Substitutions in a nanobody designed against YknY

The target is the putative ABC transporter ATP-binding protein YknY: MTTTTPGGPVQAVLQLKALTRVHGTGAAEVHALRGIDLDVRAGELVAVMGPSGSGKSTLLTLAGGLDHPTSGQVIVEGTDITAASRSQLAALRRRSIGYVFQDYNLIPALTAAENIALPRELDGVRAGRARKEALAALAEMGLADLADRFPDEMSGGQQQRVAIARALVGDRRLVLADEPTGALDSETGEAVLGLLRSRCDAGAAGVLVTHEPRFAAWADRVVFLRDGSVVDQTLRTGAEELLAGEGAR

The starting nanobody is: QVQLVETGGGLVQTGGSLRLSCKASGRINSDYVIGWFRQAPGKERDFVAKITLSNGATTYADSVKGRFTISRDNASNMVYLLMNNLKPEDTAVYYCAARRVGTPGGTGAEGYDYWGQGTQVTVSS

Predicted complex (target, then binder):
């Protein structure tokens, strides 16, 4: 029996324990992750940075339940999801995990509001309520007028904000963002980071994969990956020093 | 403009408890995060805990979780830090600070725009 005191027990929303991922076999093996330990707490935004091929996207893919680790554990909201079935992982993504894809991944046949409402509807929320939530999310992002537009009737920046709204709908406790600003101008990128920061301030846990130092400064911690391993962790204040020494390579 | 005033510091024995209070005034509203930081002599200012005023969401430094509790009373614009099981290493000047939700900085002191004058907490053996 565990005891709980004021200040609460560990508030890790995401826990990665000795996480590995190996692709291929024999001489063609690629060790994408070589034993990652990472905890992300409620209210915390963690930036993951590193050179191309360092394992950043693989880390997010495993954390989001889009792939299974070779070994180690993925724990979300206290539940070990390491060996969960495809249907269990789909339910988790509908309910608990918001994933912002680099390429937006909006369904072309659905409007902006319909794209945002879909995870809620798939989780059993009535269509009227799911649409009301989607409209509120669009309004928060300054996109209320786009509710009935399809993805091909929106700019890339607008599509990205819709994808973020979809990831945030339903008070998800874990938000994972894979280069969410990679194709956006700097003002649009900062607005996206403000939204992610705001959700974390409200109690969500967030992981941001980015190569841009100015966006990493929005995080509470920066975790630097190289060759599938964590090579440094630092508070936001130290991120510029790490990036000056490592990101230029 | 936001003004912050801390009270409740003092001398306490190891294992004891104190409750710090932070009264916020001025243009404070629910769009703020209130944090507690502490600074021991010769040390940098360290994050202790924060609370988001709109919904009460909290974050704690590892060194204090399980012992300290941050809470709020939005009607009176008060934020409290209940410190239990105090240790000599908790000795410091404690500051409350405020920043807006969704701004850069997270738990880093440099991200907070408004600061109180601090209140001394001393934990004796």
């Amino acid at each position: 029996m565990t005891t709980t005191t004021p200040g609460g027990p560990v508030q890790a929303v995401l826990q990665l324990k000795a996480l590995t991922r190996v692709h291929g076999t024999g001489a063609a093996e690629v060790h994408a992750l070589r034993g990652i330990d990472l905890d992300v707490r409620a209210g915390e935004l963690v930036a993951v940075m590193g050179p191309s091929g360092s394992g950043k996207s693989t880390l997010l893919t495993l954390a989001g339940g889009l792939d299974h680790p070779t070994s180690g554990q993925v724990i979300v909201e206290g539940t070990d999801i390491t060996a969960a079935s495809r249907s269990q992982l789909a339910a988790l993504r509908r309910r608990s995990i918001g994933y912002v894809f680099q390429d937006y991944n909006l369904i072309p046949a659905l409007t902006a509001a319909e794209n945002i409402a879909l995870p809620r509807e798939l989780d059993g929320v009535r269509a009227g309520r799911a649409r009301k939530e989607a409209l509120a999310a669009l309004a928060e992002m300054g996109l209320a007028d786009l509710a009935d537009r399809f993805p091909d009737e929106m700019s890339g920046g607008q599509q990205q904000r819709v994808a973020i709204a979809r990831a945030l709908v339903g008070d998800r406790r874990l938000v994972l963002a894979d280069e969410p600003t990679g194709a956006l101008d700097s003002e649009t990128g900062e607005a996206v980071l403000g939204l992610l920061r705001s959700r974390c301030d409200a109690g969500a846990a967030g992981v941001l994969v980015t190569h841009e130092p100015r966006f990493a400064a929005w995080a509470d911690r920066v975790v630097f990956l190289r060759d599938g391993s964590v090579v440094d962790q630092t508070l936001r204040t130290g991120a510029e020093e790490l990036l000056a020494g490592e990101g230029a390579r | 403009q936001v003004q912050l005033v801390e009270t409740g510091g003092g001398l306490v024995q190891t294992g004891g408890s104190l409750r710090l209070s932070c009264k916020a005034s001025g243009r404070i509203n629910s769009d703020y995060v209130i944090g507690w930081f502490r600074q021991a002599p010769g040390k940098e200012r360290d994050f202790v805990a924060k609370i988001t005023l709109s919904n009460g969401a909290t974050t704690y430094a590892d060194s204090v979780k399980g012992r300290f509790t941050i809470s709020r009373d939005n009607a009176s614009n008060m934020v409290y830090l209940l410190m239990n099981n105090l240790k000599p290493e908790d000795t410091a000047v404690y500051y409350c600070a405020a920043r807006r939700v969704g701004t850069p900085g997270g738990t880093g002191a440099e991200g907070y725009d408004y600061w109180g004058q601090g209140t001394q907490v001393t934990v004796s053996s």

The site centres on the target's helical residues R197, S198, D201, A202 and W218, with D220 and R236 nearby. Binder residues K50 and R99 form salt bridges with D201, CDR2 rests against A202, and the framework reaches G7 and R41. Numbering is sequential along each chain, rather than by an antibody scheme. All structures and binding outcomes here are computed, not measured. Each variant is compared with the parent sequence, the best design up to that point.

Binder residue P104, in CDR3, rests against target W218. Can P to V at position 104 be regarded as beneficial for engaging the target?

Prediction: No, it is strongly detrimental. No reliable bound arrangement emerges. Valine is also nonpolar, so the proline ring's shape or rigidity may be what matters.

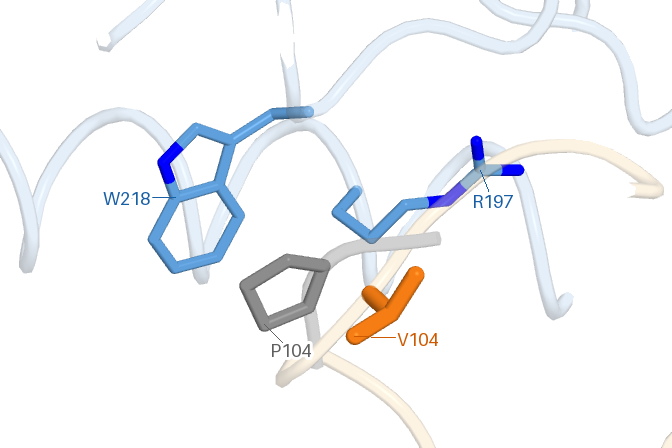
P to V at position 104, overlaid on the parent pose near R197 and W218, with the old side chain gray, the new one orange and target residues blue. Dashes in these pictures mark polar contacts in a single prediction; a bond that most other predictions lack is treated as absent in the text.

In CDR3, binder E110 lies against target R236 and forms a salt bridge with it. What happens to binding with E to R at position 110?

Prediction: Binding probably improves. The binder shifts, and R110 pairs with target E240. This region offers both charges, and the acidic partner seems the better one. The variant becomes the parent sequence.

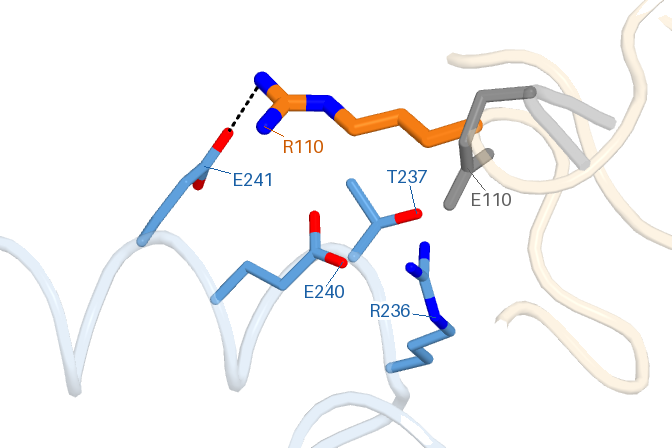
E to R at position 110, with target R236 and E240.

The backbone of binder G102, in CDR3, hydrogen-bonds to target D201. Would you expect G to K at position 102 to destabilise the complex?

Prediction: Yes, it is likely severely destabilised. The model cannot place the binder with confidence. Although lysine could complement D201, so close a backbone approach may leave no room for a side chain.

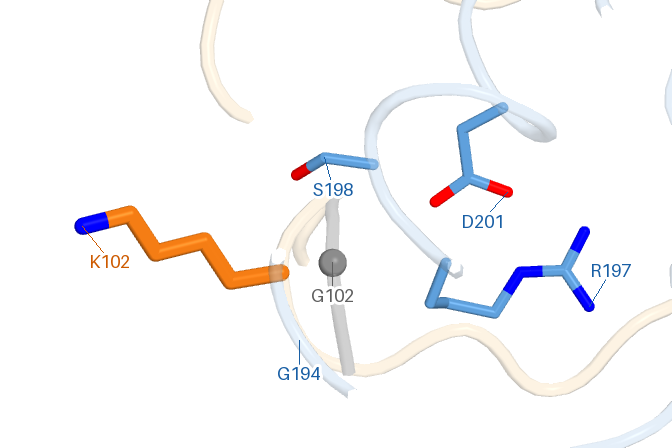
G to K at position 102, overlaid on the parent pose near target R197, S198 and D201.

At that same contact with D201, is G to P at position 102 an improvement over the parent sequence?

Prediction: No, it is a large step backward, with no dependable pose. Proline adds bulk and lacks a backbone NH to donate, and either could spoil the contact.

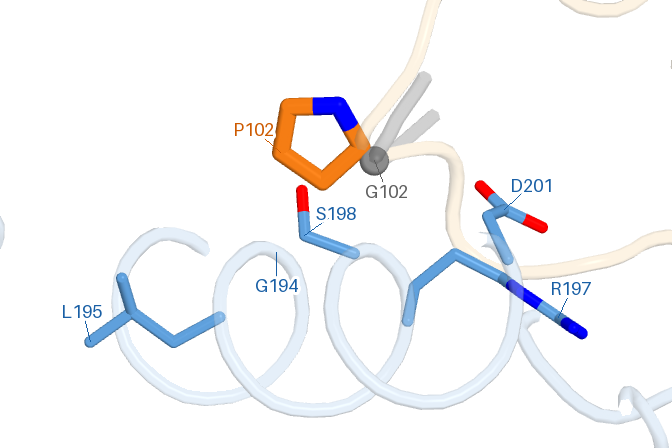
G to P at position 102, overlaid on the parent pose near target R197, S198 and D201.

Binder G106, in CDR3, only grazes target R197 and D220. Should we worry about G to E at position 106?

Prediction: Yes, binding is expected to worsen greatly. No convincing complex forms in the model, perhaps because a negative charge sits badly near D220.

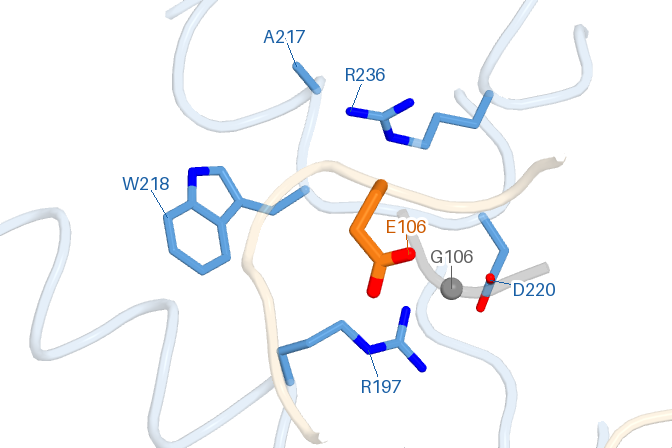
G to E at position 106, overlaid on the parent pose near target R197 and D220.

Its neighbour G105 brushes target A217, W218, D220 and R236. Does G to R at position 105 benefit engagement?

Prediction: No, it is detrimental. R105 hydrogen-bonds to the backbones of A217 and E240 and lies against E240, L243 and A248. These added contacts do not explain the loss, though such a long side chain may be awkward to accommodate.

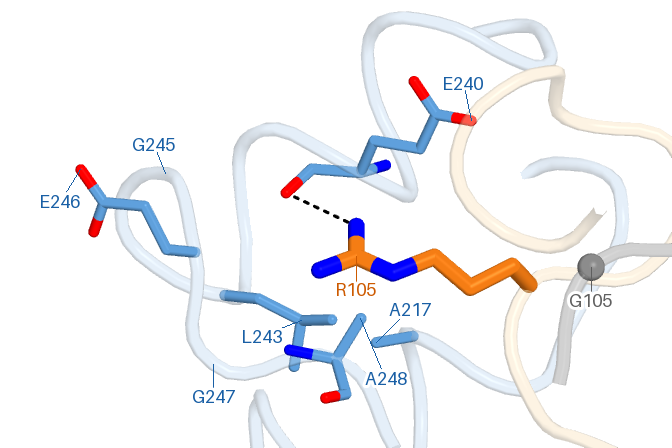
G to R at position 105, with target A217, E240, L243 and A248.

Return to binder P104, against target W218. What happens to binding with P to D at position 104?

Prediction: Binding probably deteriorates sharply, and the binder's placement becomes uncertain. Aspartate loses the ring and presumably makes a poor partner for tryptophan's nonpolar surface.

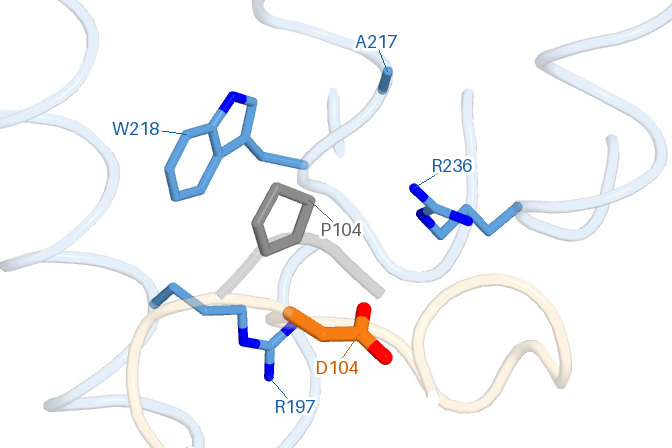
P to D at position 104, overlaid on the parent pose near target R197 and W218.

Binder V101, in CDR3, nestles against target S198 and D201. Would you expect V to N at position 101 to destabilise the complex?

Prediction: Yes, it is likely destabilised. The binder moves, and N101 makes only glancing contact with those residues. Valine's snug fit appears more useful than a polar amide.

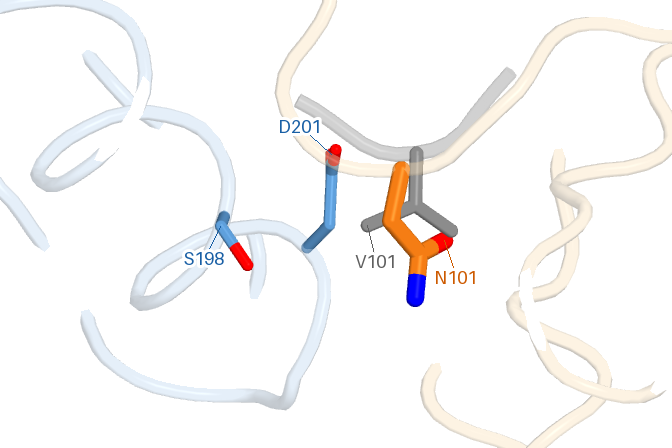
V to N at position 101, with target S198 and D201.

The parent sequence still has P104 against target W218. Is P to Q at position 104 an improvement?

Prediction: No, it is far worse, with no trustworthy pose. Nonpolar, charged and neutral polar replacements all fare alike, which points to proline itself.

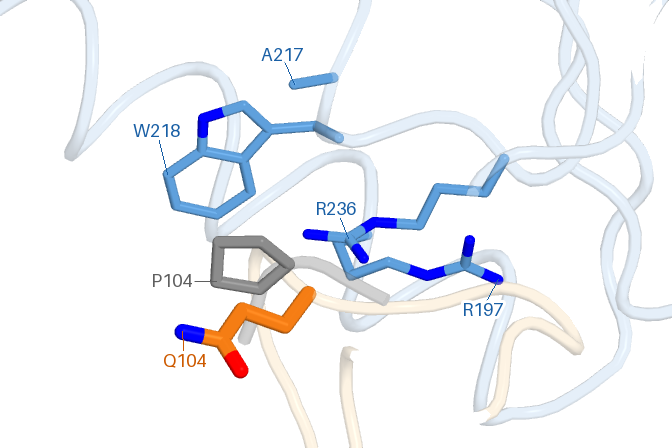
P to Q at position 104, overlaid on the parent pose near target R197 and W218.

Consider again binder G105, lightly touching target A217, W218, D220 and R236. Is G to S at position 105 cause for concern?

Prediction: No, it should enhance binding. In a shifted pose, S105 hydrogen-bonds to R197, D220 and the backbones of W218 and A219. Binder G106 gains a backbone hydrogen bond with A217 and binder E44 a salt bridge with R236, while T107 loses its bond to D220. A small hydroxyl apparently fits among polar groups that arginine reaches past. This variant becomes the parent sequence.

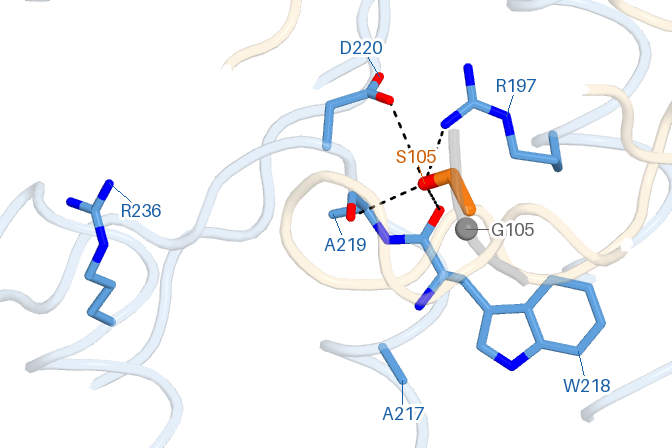
G to S at position 105, with target R197, W218, A219 and D220.

In CDR2, binder A57 sits against target A202. Can A to M at position 57 be regarded as beneficial?

Prediction: No, it is strongly detrimental. M57 contacts A42 and G203 instead, suggesting that the close fit at A202 requires a small side chain.

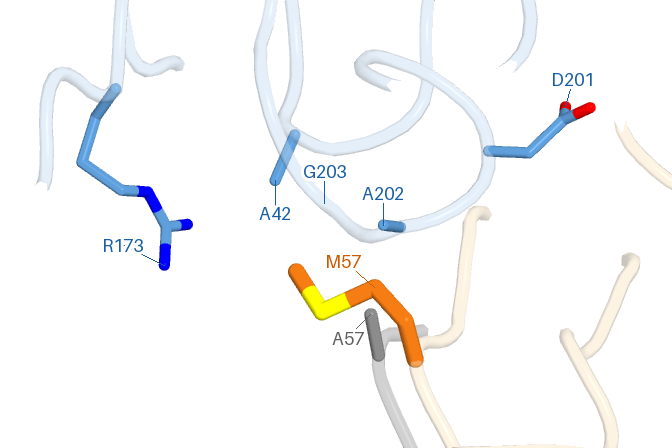
A to M at position 57, with target A42, A202 and G203.

In CDR1, binder V33 presses against target D201. What happens to binding with V to H at position 33?

Prediction: Binding probably falls steeply, and no reliable pose is found. The larger ring may crowd the binder's other contacts with D201.

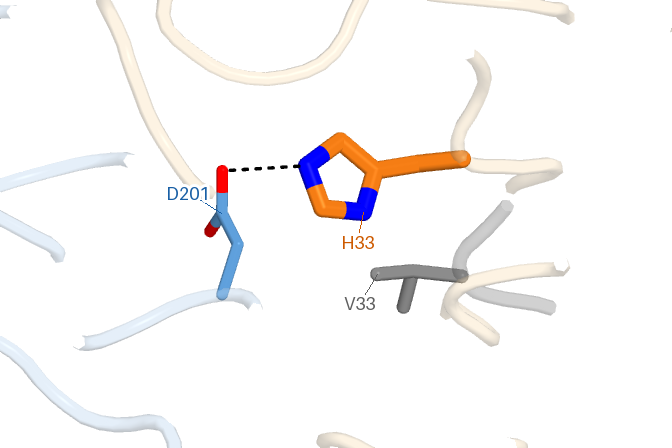
V to H at position 33, with target D201.

Binder T107, in CDR3, now makes only faint contact with target V222. Would you expect T to Y at position 107 to destabilise the complex?

Prediction: No, it is likely stabilised. Y107 lies against A216, A217, V222, A239 and L243, and forms a backbone hydrogen bond with A219. Covering this nonpolar patch seems to outweigh losing the E44 salt bridge and the S105 bonds to R197 and W218. The substitution is carried forward.

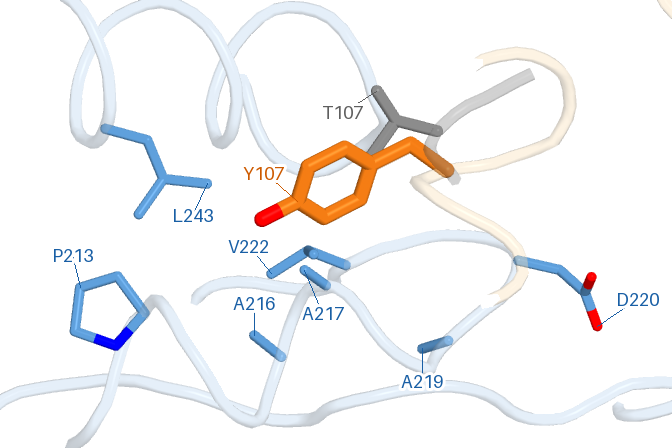
T to Y at position 107, with target A216, A217, V222 and L243.

The backbone of binder G102 still bonds to target D201. Is G to Q at position 102 an improvement over the current parent sequence?

Prediction: No, it is a major step backward, without a credible pose. Together with lysine and proline, this suggests a need for glycine's small size or backbone freedom.

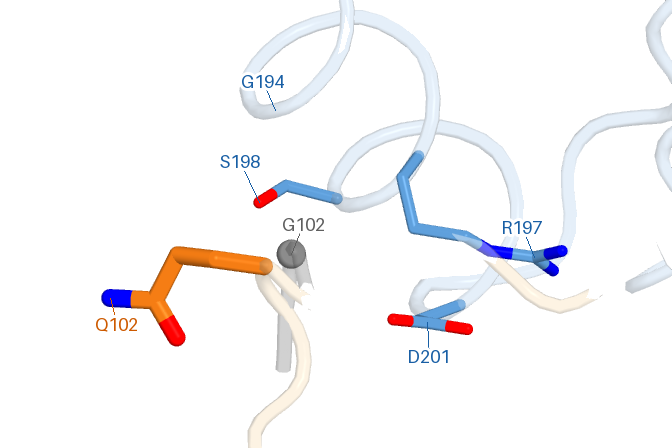
G to Q at position 102, overlaid on the parent pose near target R197, S198 and D201.

Binder G106 now shares a backbone hydrogen bond with target A217. Should we worry about G to Y at position 106?

Prediction: No, it seems to leave binding about level. Y106 keeps that bond and leans on A217. Binder Y60 gains bonds to target Q11 and R41, and K65 contacts Q11, but the K50–D220 and D62–R41 salt bridges disappear, so the changes may cancel. Bulk alone seems not to explain the glutamate result, although that variant had a different parent. Glycine stays.

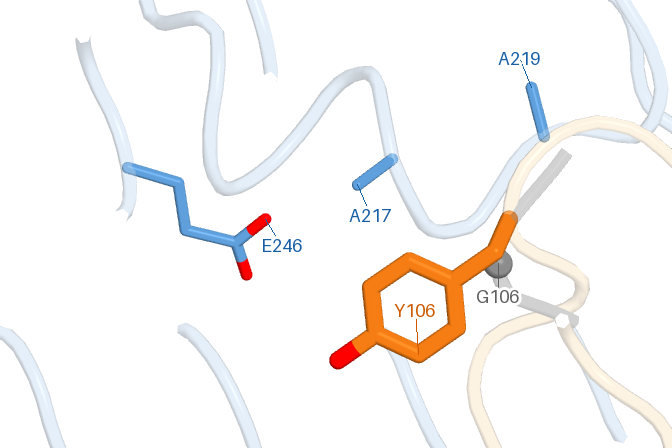
G to Y at position 106, with target A217 and A219.

The best design combines E to R at position 110, G to S at position 105 and T to Y at position 107. It has a confidently modelled interface and is predicted to bind far better than the starting nanobody.

Its sequence is: QVQLVETGGGLVQTGGSLRLSCKASGRINSDYVIGWFRQAPGKERDFVAKITLSNGATTYADSVKGRFTISRDNASNMVYLLMNNLKPEDTAVYYCAARRVGTPSGYGARGYDYWGQGTQVTVSS

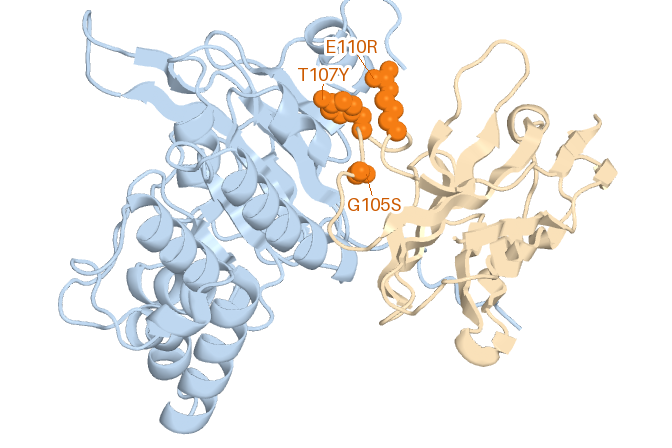
The final complex, with the target pale blue, the binder pale orange and the substituted side chains as orange spheres.

What does this target want from a binder? The predictions favor a close fit around target D201, with binder K50 and R99 supplying positive charge, valines at 33 and 101, and glycine at 102. They favor proline at 104 against W218 and a small residue at 57 against A202. Further along CDR3, they favor a small hydroxyl at 105 beside D220, an aromatic ring at 107 on the patch around V222 and L243, and a positive charge at 110 facing E240. They weigh against replacing G102 or P104, adding bulk at 33, 57 or 105, placing a polar amide at 101, or introducing a negative charge at 106.